Target, a bacterial GNAT family N-acetyltransferase: MADLTVTRNADAQRYEGRLDGAGGDGPPDLATIAYRLRDDVDPPVIALVHTEVPESLRGEGVGGRLVRQALDDIRSRGERLLPECGFVESWVSEHPDYQDLLQG

Starting nanobody, numbered sequentially along its chain: QVQLQESGGGLVQAGGSLRLSCAVSGSISGIKFMDWYRQAPGKQRELVASLASDGFTFYADSVKGRFTITRDNAKNTVYLQMNSLKPEDTAVYYCHASKFDLSRPGTWTDYWGQGTQVTVSS

All structures and outcomes here come from computed predictions of the interface, not from measurements.

## Candidate 1

The first candidate was D35→S/S50→D/D110→Y. Binder D35 and D110 had formed salt bridges with target R38 and R36, respectively, and binder S50 had hydrogen-bonded to R38. The resulting nanobody was predicted to be a far looser binder than the starting design, which remained the running best. No reliable binding mode emerged. Losing the established charge pairs probably mattered, and the new aspartate at 50 evidently did not make up for it.

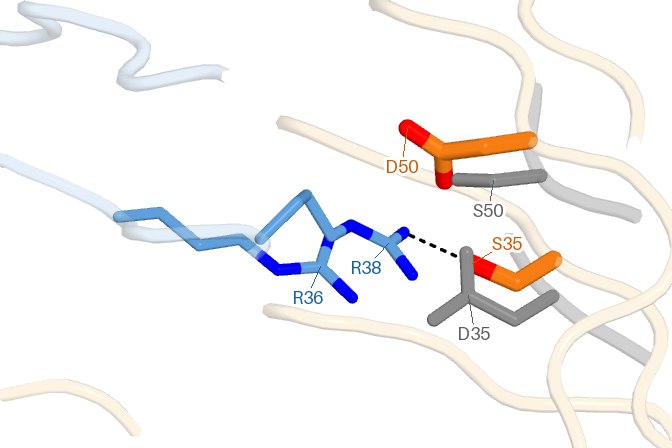
Binder S50→D and D35→S near target R36 and R38, with old side chains gray, new ones orange and target residues blue. The close-ups each come from a single predicted structure, whose polar contacts are dashed; the discussion ignores those that don't recur across predictions.

## Candidate 2

In D54→K/W108→E/D110→W, binder D54 had lain against the like-charged target E84, and D110 had paired with target R36. Binder W108 had contacted target Q13, Y35, R36 and V49, hydrogen-bonding to the Y35 backbone. The prediction was much looser binding, with no dependable complex. Lysine might have suited E84, but any benefit was probably overwhelmed by losing the broad tryptophan contact and the salt bridge.

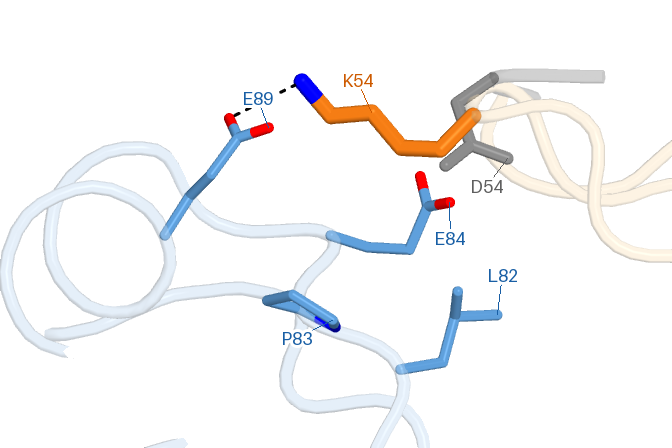
Binder D54→K beside target L82, P83, E84 and E89.

## Candidate 3

S50→A/S53→D/F100→Q changed binder serines that had hydrogen-bonded to target R38 and E84, respectively, and a phenylalanine resting on target A34, V49 and H50. This variant was expected to bind far less strongly, and its position was unresolved. Each swap was suspect: alanine lacks a hydroxyl, aspartate could repel E84, and glutamine offers less nonpolar surface.

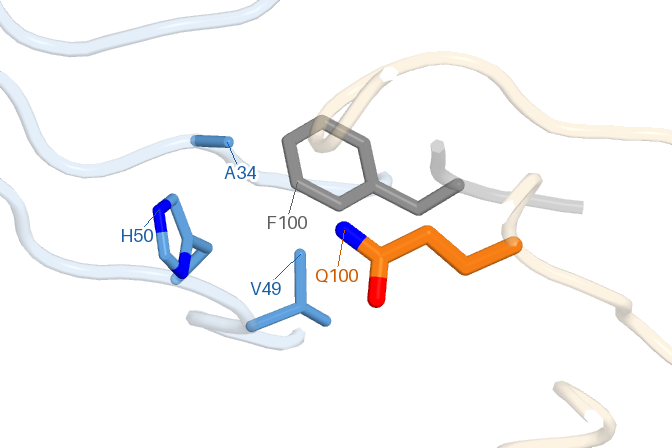
Binder F100→Q with target A34, V49 and H50.

## Candidate 4

Next came F33→L/D35→R/F56→L. Binder F33 had touched target R36, A47 and L82, D35 had paired with target R38, and binder F56 had covered target L82, Q103 and G104. Relative to the running best, the swaps greatly weakened the predicted association, leaving no credible arrangement. An arginine facing R38 plausibly turned attraction into repulsion, while the leucines offered less surface than the rings.

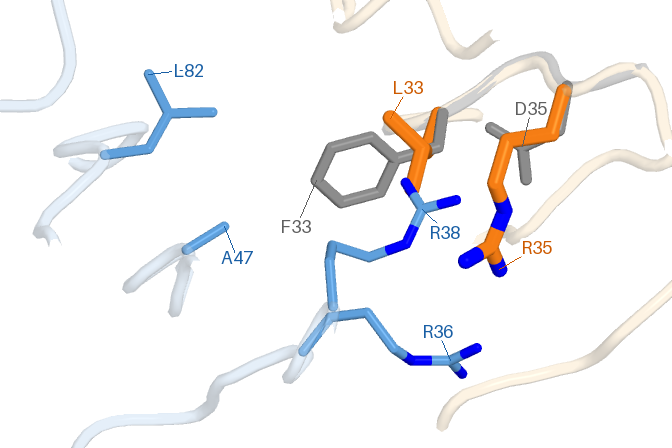
Binder F33→L and D35→R, overlaid on the earlier design's pose, with target R36, R38, A47 and L82.

## Candidate 5

F33→Y/S50→T/L102→F enlarged the binder's ring against target R36, A47 and L82, its hydrogen-bond partner for target R38, and its leucine on target H50. The result was a far looser binder in the model, without a trustworthy placement. These conservative swaps may have added too much bulk somewhere, but no contacts were available to show where.

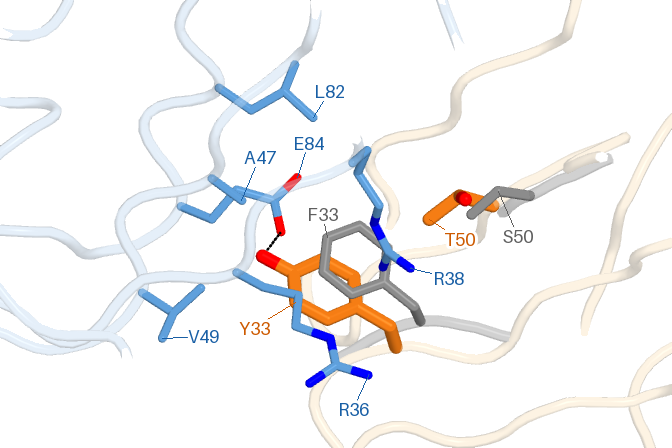
Binder F33→Y and S50→T among target R36, R38, A47, V49, L82 and E84.

## Candidate 6

Before S50→R/F56→I/L102→F, binder S50 had bonded to target R38, F56 had lain over target L82, Q103 and G104, and L102 had met target H50. Predicted binding was much looser, and the nanobody found no convincing position. A long, positive side chain beside R38 was a likely liability, although the other swaps could have contributed.

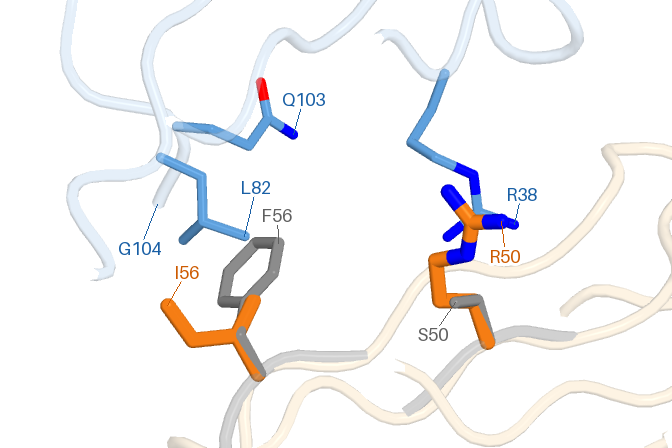
Binder F56→I and S50→R, superimposed on the earlier design's pose, with target R38, L82, Q103 and G104.

## Candidate 7

F33→Q/D54→Y/F56→L replaced binder F33 and F56, which shared target L82 as a contact, and binder D54, next to target E84. The variant was predicted to bind far less strongly, with no well-defined complex. Removing the acid near E84 did not rescue it, perhaps because stripping both rings from L82 cost too much hydrophobic contact.

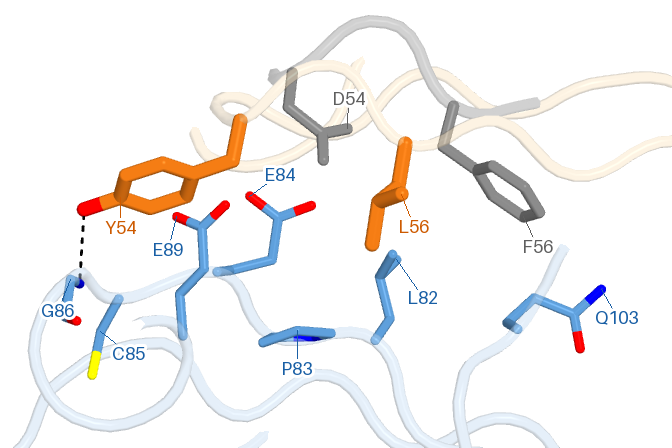
Binder D54→Y and F56→L near target L82, P83, E84, C85, G86, E89 and Q103.

## Candidate 8

F33→D/S50→T altered the binder's ring on target R36, A47 and L82 and its serine bonded to target R38. Compared with the running best, the computed association weakened sharply, and no reliable geometry remained. Threonine preserved a hydroxyl, making aspartate the likelier problem: despite the nearby arginines, a charge is poorly suited to A47 and L82.

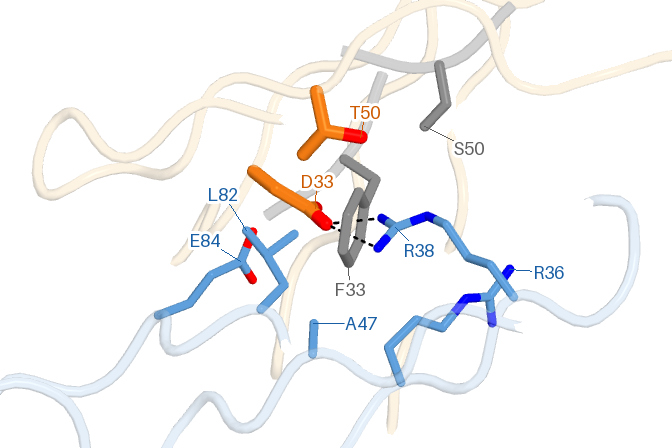
Binder F33→D and S50→T with target R36, R38, A47, L82 and E84.

## Candidate 9

F33→D/F58→L combined the same swap of the ring on target R36, A47 and L82 with one at binder F58, which had touched target V41, V45 and L82. This too was a far looser binder by prediction, with uncertain placement. The repetition strengthened the suspicion against aspartate at 33, without isolating it.

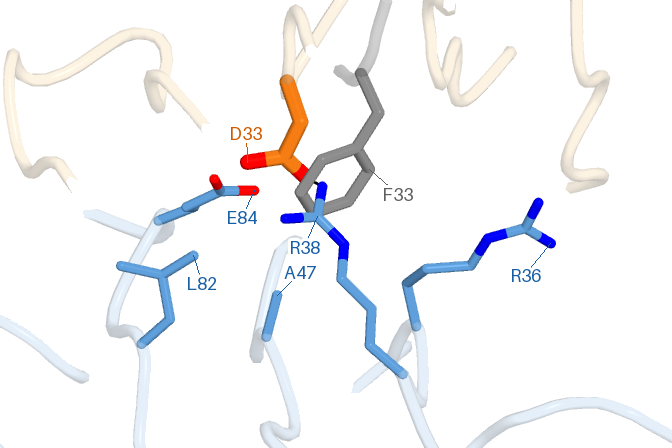
Binder F33→D among target R36, R38, A47, L82 and E84.

## Candidate 10

In A52→T/P105→L, binder A52 had only grazed target L82 and E84, and binder P105 had had no consistent partner. The candidate was predicted to bind about as tightly as the running best, which was retained. Binder T52 contacted and hydrogen-bonded to E84, while L105 merely brushed target R14. However, binder S53 lost its bond to E84 and F33 lost contact with L82, so gains and losses probably cancelled.

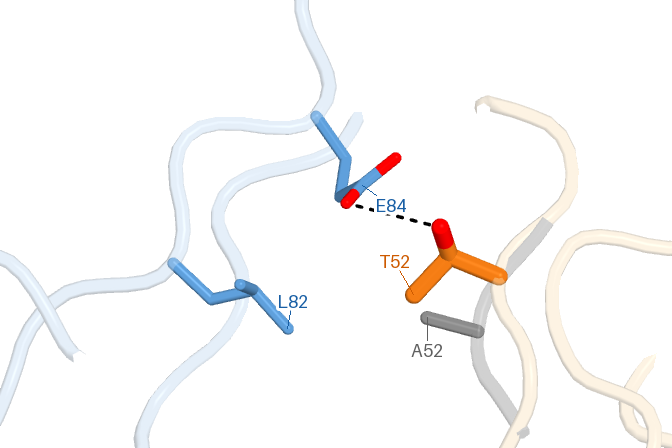
Binder A52→T beside target L82 and E84.

## Candidate 11

S98→Y/D110→W changed binder residues that had held target R36, through a hydrogen bond and a salt bridge respectively. The variant was expected to bind much less strongly, and no credible complex formed. Aromatic rings can stack against arginine, but here they probably crowded it while removing its charge partner.

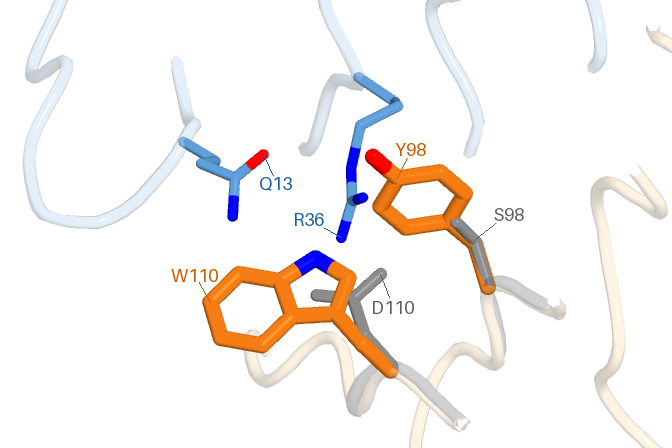
Binder S98→Y and D110→W, placed on the earlier design's pose, with target Q13 and R36.

## Candidate 12

K32→Y/D54→E changed binder K32, which had rested on target V49, and binder D54, which had lain against target E84. Relative to the running best, these swaps strengthened the predicted association, and both were carried forward. Binder Y32 kept V49 and also reached E84. Binder E54 still touched E84 and now approached target E89 too, another like charge. The tyrosine's broader contact therefore seemed the likelier benefit, though neither swap was tested alone.

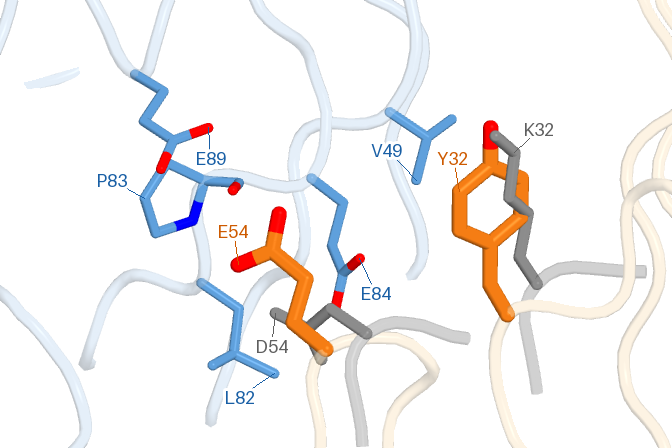
Binder D54→E and K32→Y with target V49, L82, P83, E84 and E89.

## Candidate 13

For S50→T/A52→S/F100→T, binder S50 had bonded to target R38, A52 had skimmed target L82 and E84, and F100 had covered target A34, V49 and H50. The result was a looser predicted binder than the running best, and was set aside.

Binder T50 kept the R38 bond and S52 gained one to E84, but T100 made no lasting contact. Binder P105 replaced L102 against H50, and binder F56 lost target G104. Removing the ring at 100 was the most plausible cost.

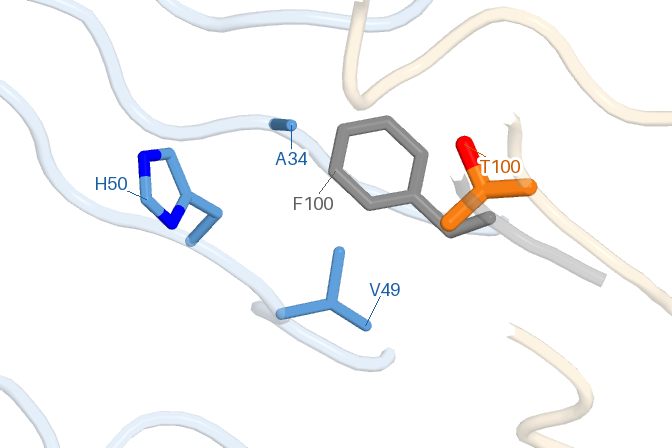
Binder F100→T near target A34, V49 and H50.

## Candidate 14

F33→Y/W108→M acted on binder F33, by then touching target R36, R38, A47 and L82, and binder W108, which spanned target Q13, Y35, R36 and V49. Modelled binding was far looser, with no dependable orientation. Methionine could reproduce neither tryptophan's flat surface nor its hydrogen bond to the Y35 backbone, and the added hydroxyl at 33 may also have fitted poorly.

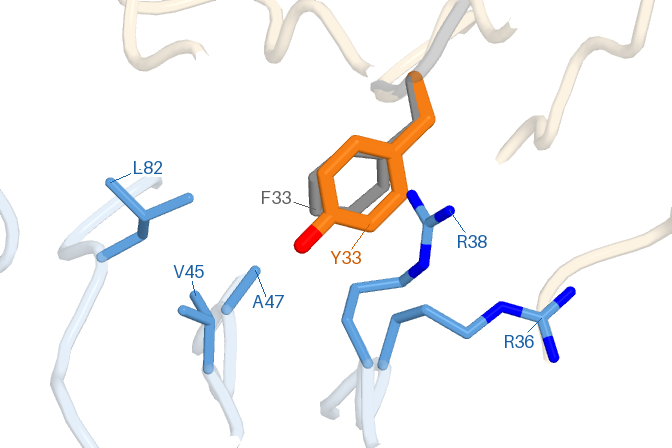
Binder F33→Y, overlaid on the earlier design's pose, with target R36, R38, V45, A47 and L82.

## Candidate 15

E54→S/P105→G replaced the binder's acid near target E84 and E89 and a proline that scarcely reached target R14. The variant was predicted to bind more strongly and became the running best. Binder S54 hydrogen-bonded to E84 through both backbone and side chain, while G105 stayed marginal and binder S98 lost its bond to target R36. Exchanging repulsion for hydrogen bonding probably helped, although glycine's effect on its loop could not be excluded.

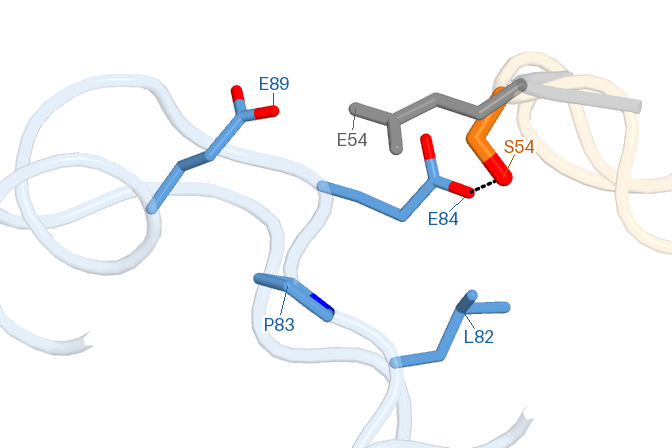
Binder E54→S beside target L82, P83, E84 and E89.

## Candidate 16

In I28→T/Y32→I/A52→S, binder I28 had made no regular target contact, Y32 had touched target V49 and E84, and A52 had grazed target L82 and E84. Against the running best, the predicted association strengthened, and all the swaps were kept. Binder T28 stayed clear of the target, I32 preserved the tyrosine's contacts, and S52 hydrogen-bonded to E84. That bond was a plausible gain, though it had not been enough in candidate 13, where F100 was also replaced.

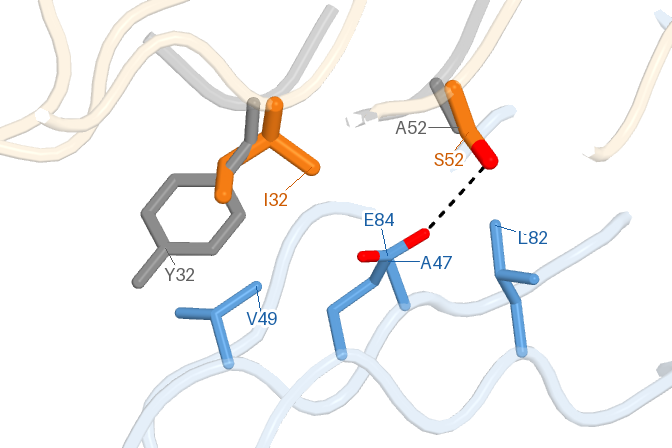
Binder Y32→I and A52→S with target A47, V49, L82 and E84.

## Candidate 17

D35→S/D110→G removed the binder's acids paired with target R38 and R36. The resulting nanobody was predicted to be a far looser binder than the running best. Binder S35 hardly reached R38, and G110 had no stable contact. Binder I32 also lost target E84, and binder Y37 lost a hydrogen bond to target D40. The salt bridges thus appeared to anchor the wider interface, though their separate contributions remained unknown.

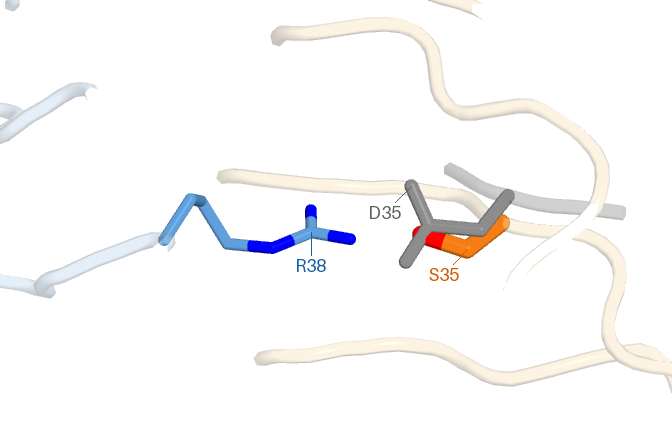
Binder D35→S beside target R38.

## Candidate 18

S54→A/F100→R changed the binder's serine bonded to target E84 and its ring on target A34, V49 and H50. Predicted binding was looser, so the running best stood.

Binder A54 kept only the backbone bond to E84, and R100 touched only V49. Binder I32 lost V49, L102 lost H50, and binder F56 traded target Q103 for P83. Both the missing hydroxyl and the missing ring probably contributed.

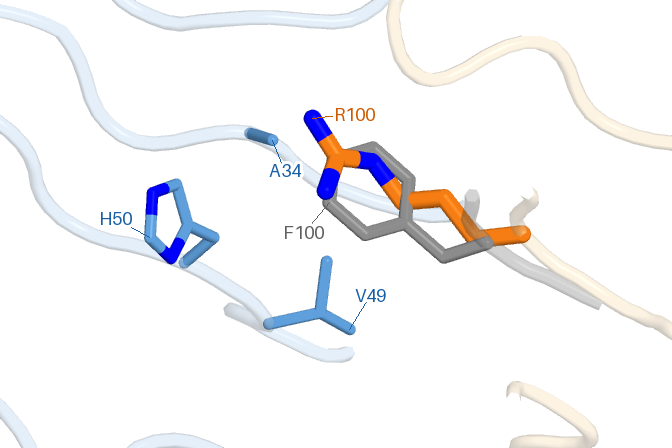
Binder F100→R with target A34, V49 and H50.

## What the predictions favored

The best design was candidate 16, carrying I28→T/K32→I/A52→S/D54→S/P105→G relative to the start. It had a confidently modelled interface and was predicted to bind far better than the starting nanobody.

Final sequence: QVQLQESGGGLVQAGGSLRLSCAVSGSTSGIIFMDWYRQAPGKQRELVASLSSSGFTFYADSVKGRFTITRDNAKNTVYLQMNSLKPEDTAVYYCHASKFDLSRGGTWTDYWGQGTQVTVSS

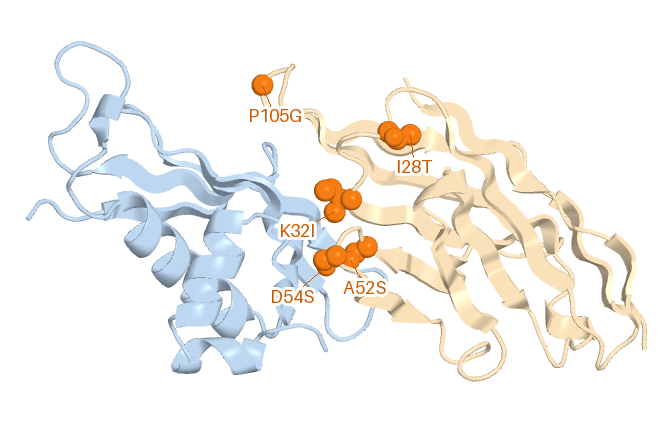
The whole final complex, with the target pale blue, the binder pale orange and side chains differing from the start as orange spheres.

The predictions favored acids at binder 35 and 110, facing target R38 and R36, and a small hydroxyl side chain at binder 50 for R38. Around target E84, they favored small, neutral hydrogen-bond donors, supplied by binder S52, S53 and S54.

Nonpolar contacts completed the interface. Binder F33 and F56 shared target L82, F58 met target V41, and binder I32, F100 and W108 gathered around target V49. Binder F100 and L102 covered target H50, while W108 also bonded to the target Y35 backbone. Every candidate that replaced one of these aromatic residues fared worse, even when another ring took its place.

Because swaps always came in combination, these preferences remained inferences. They argued against removing the salt-bridging acids, placing positive charge beside R38, leaving an acid against E84, or exchanging the interface rings for smaller or polar side chains.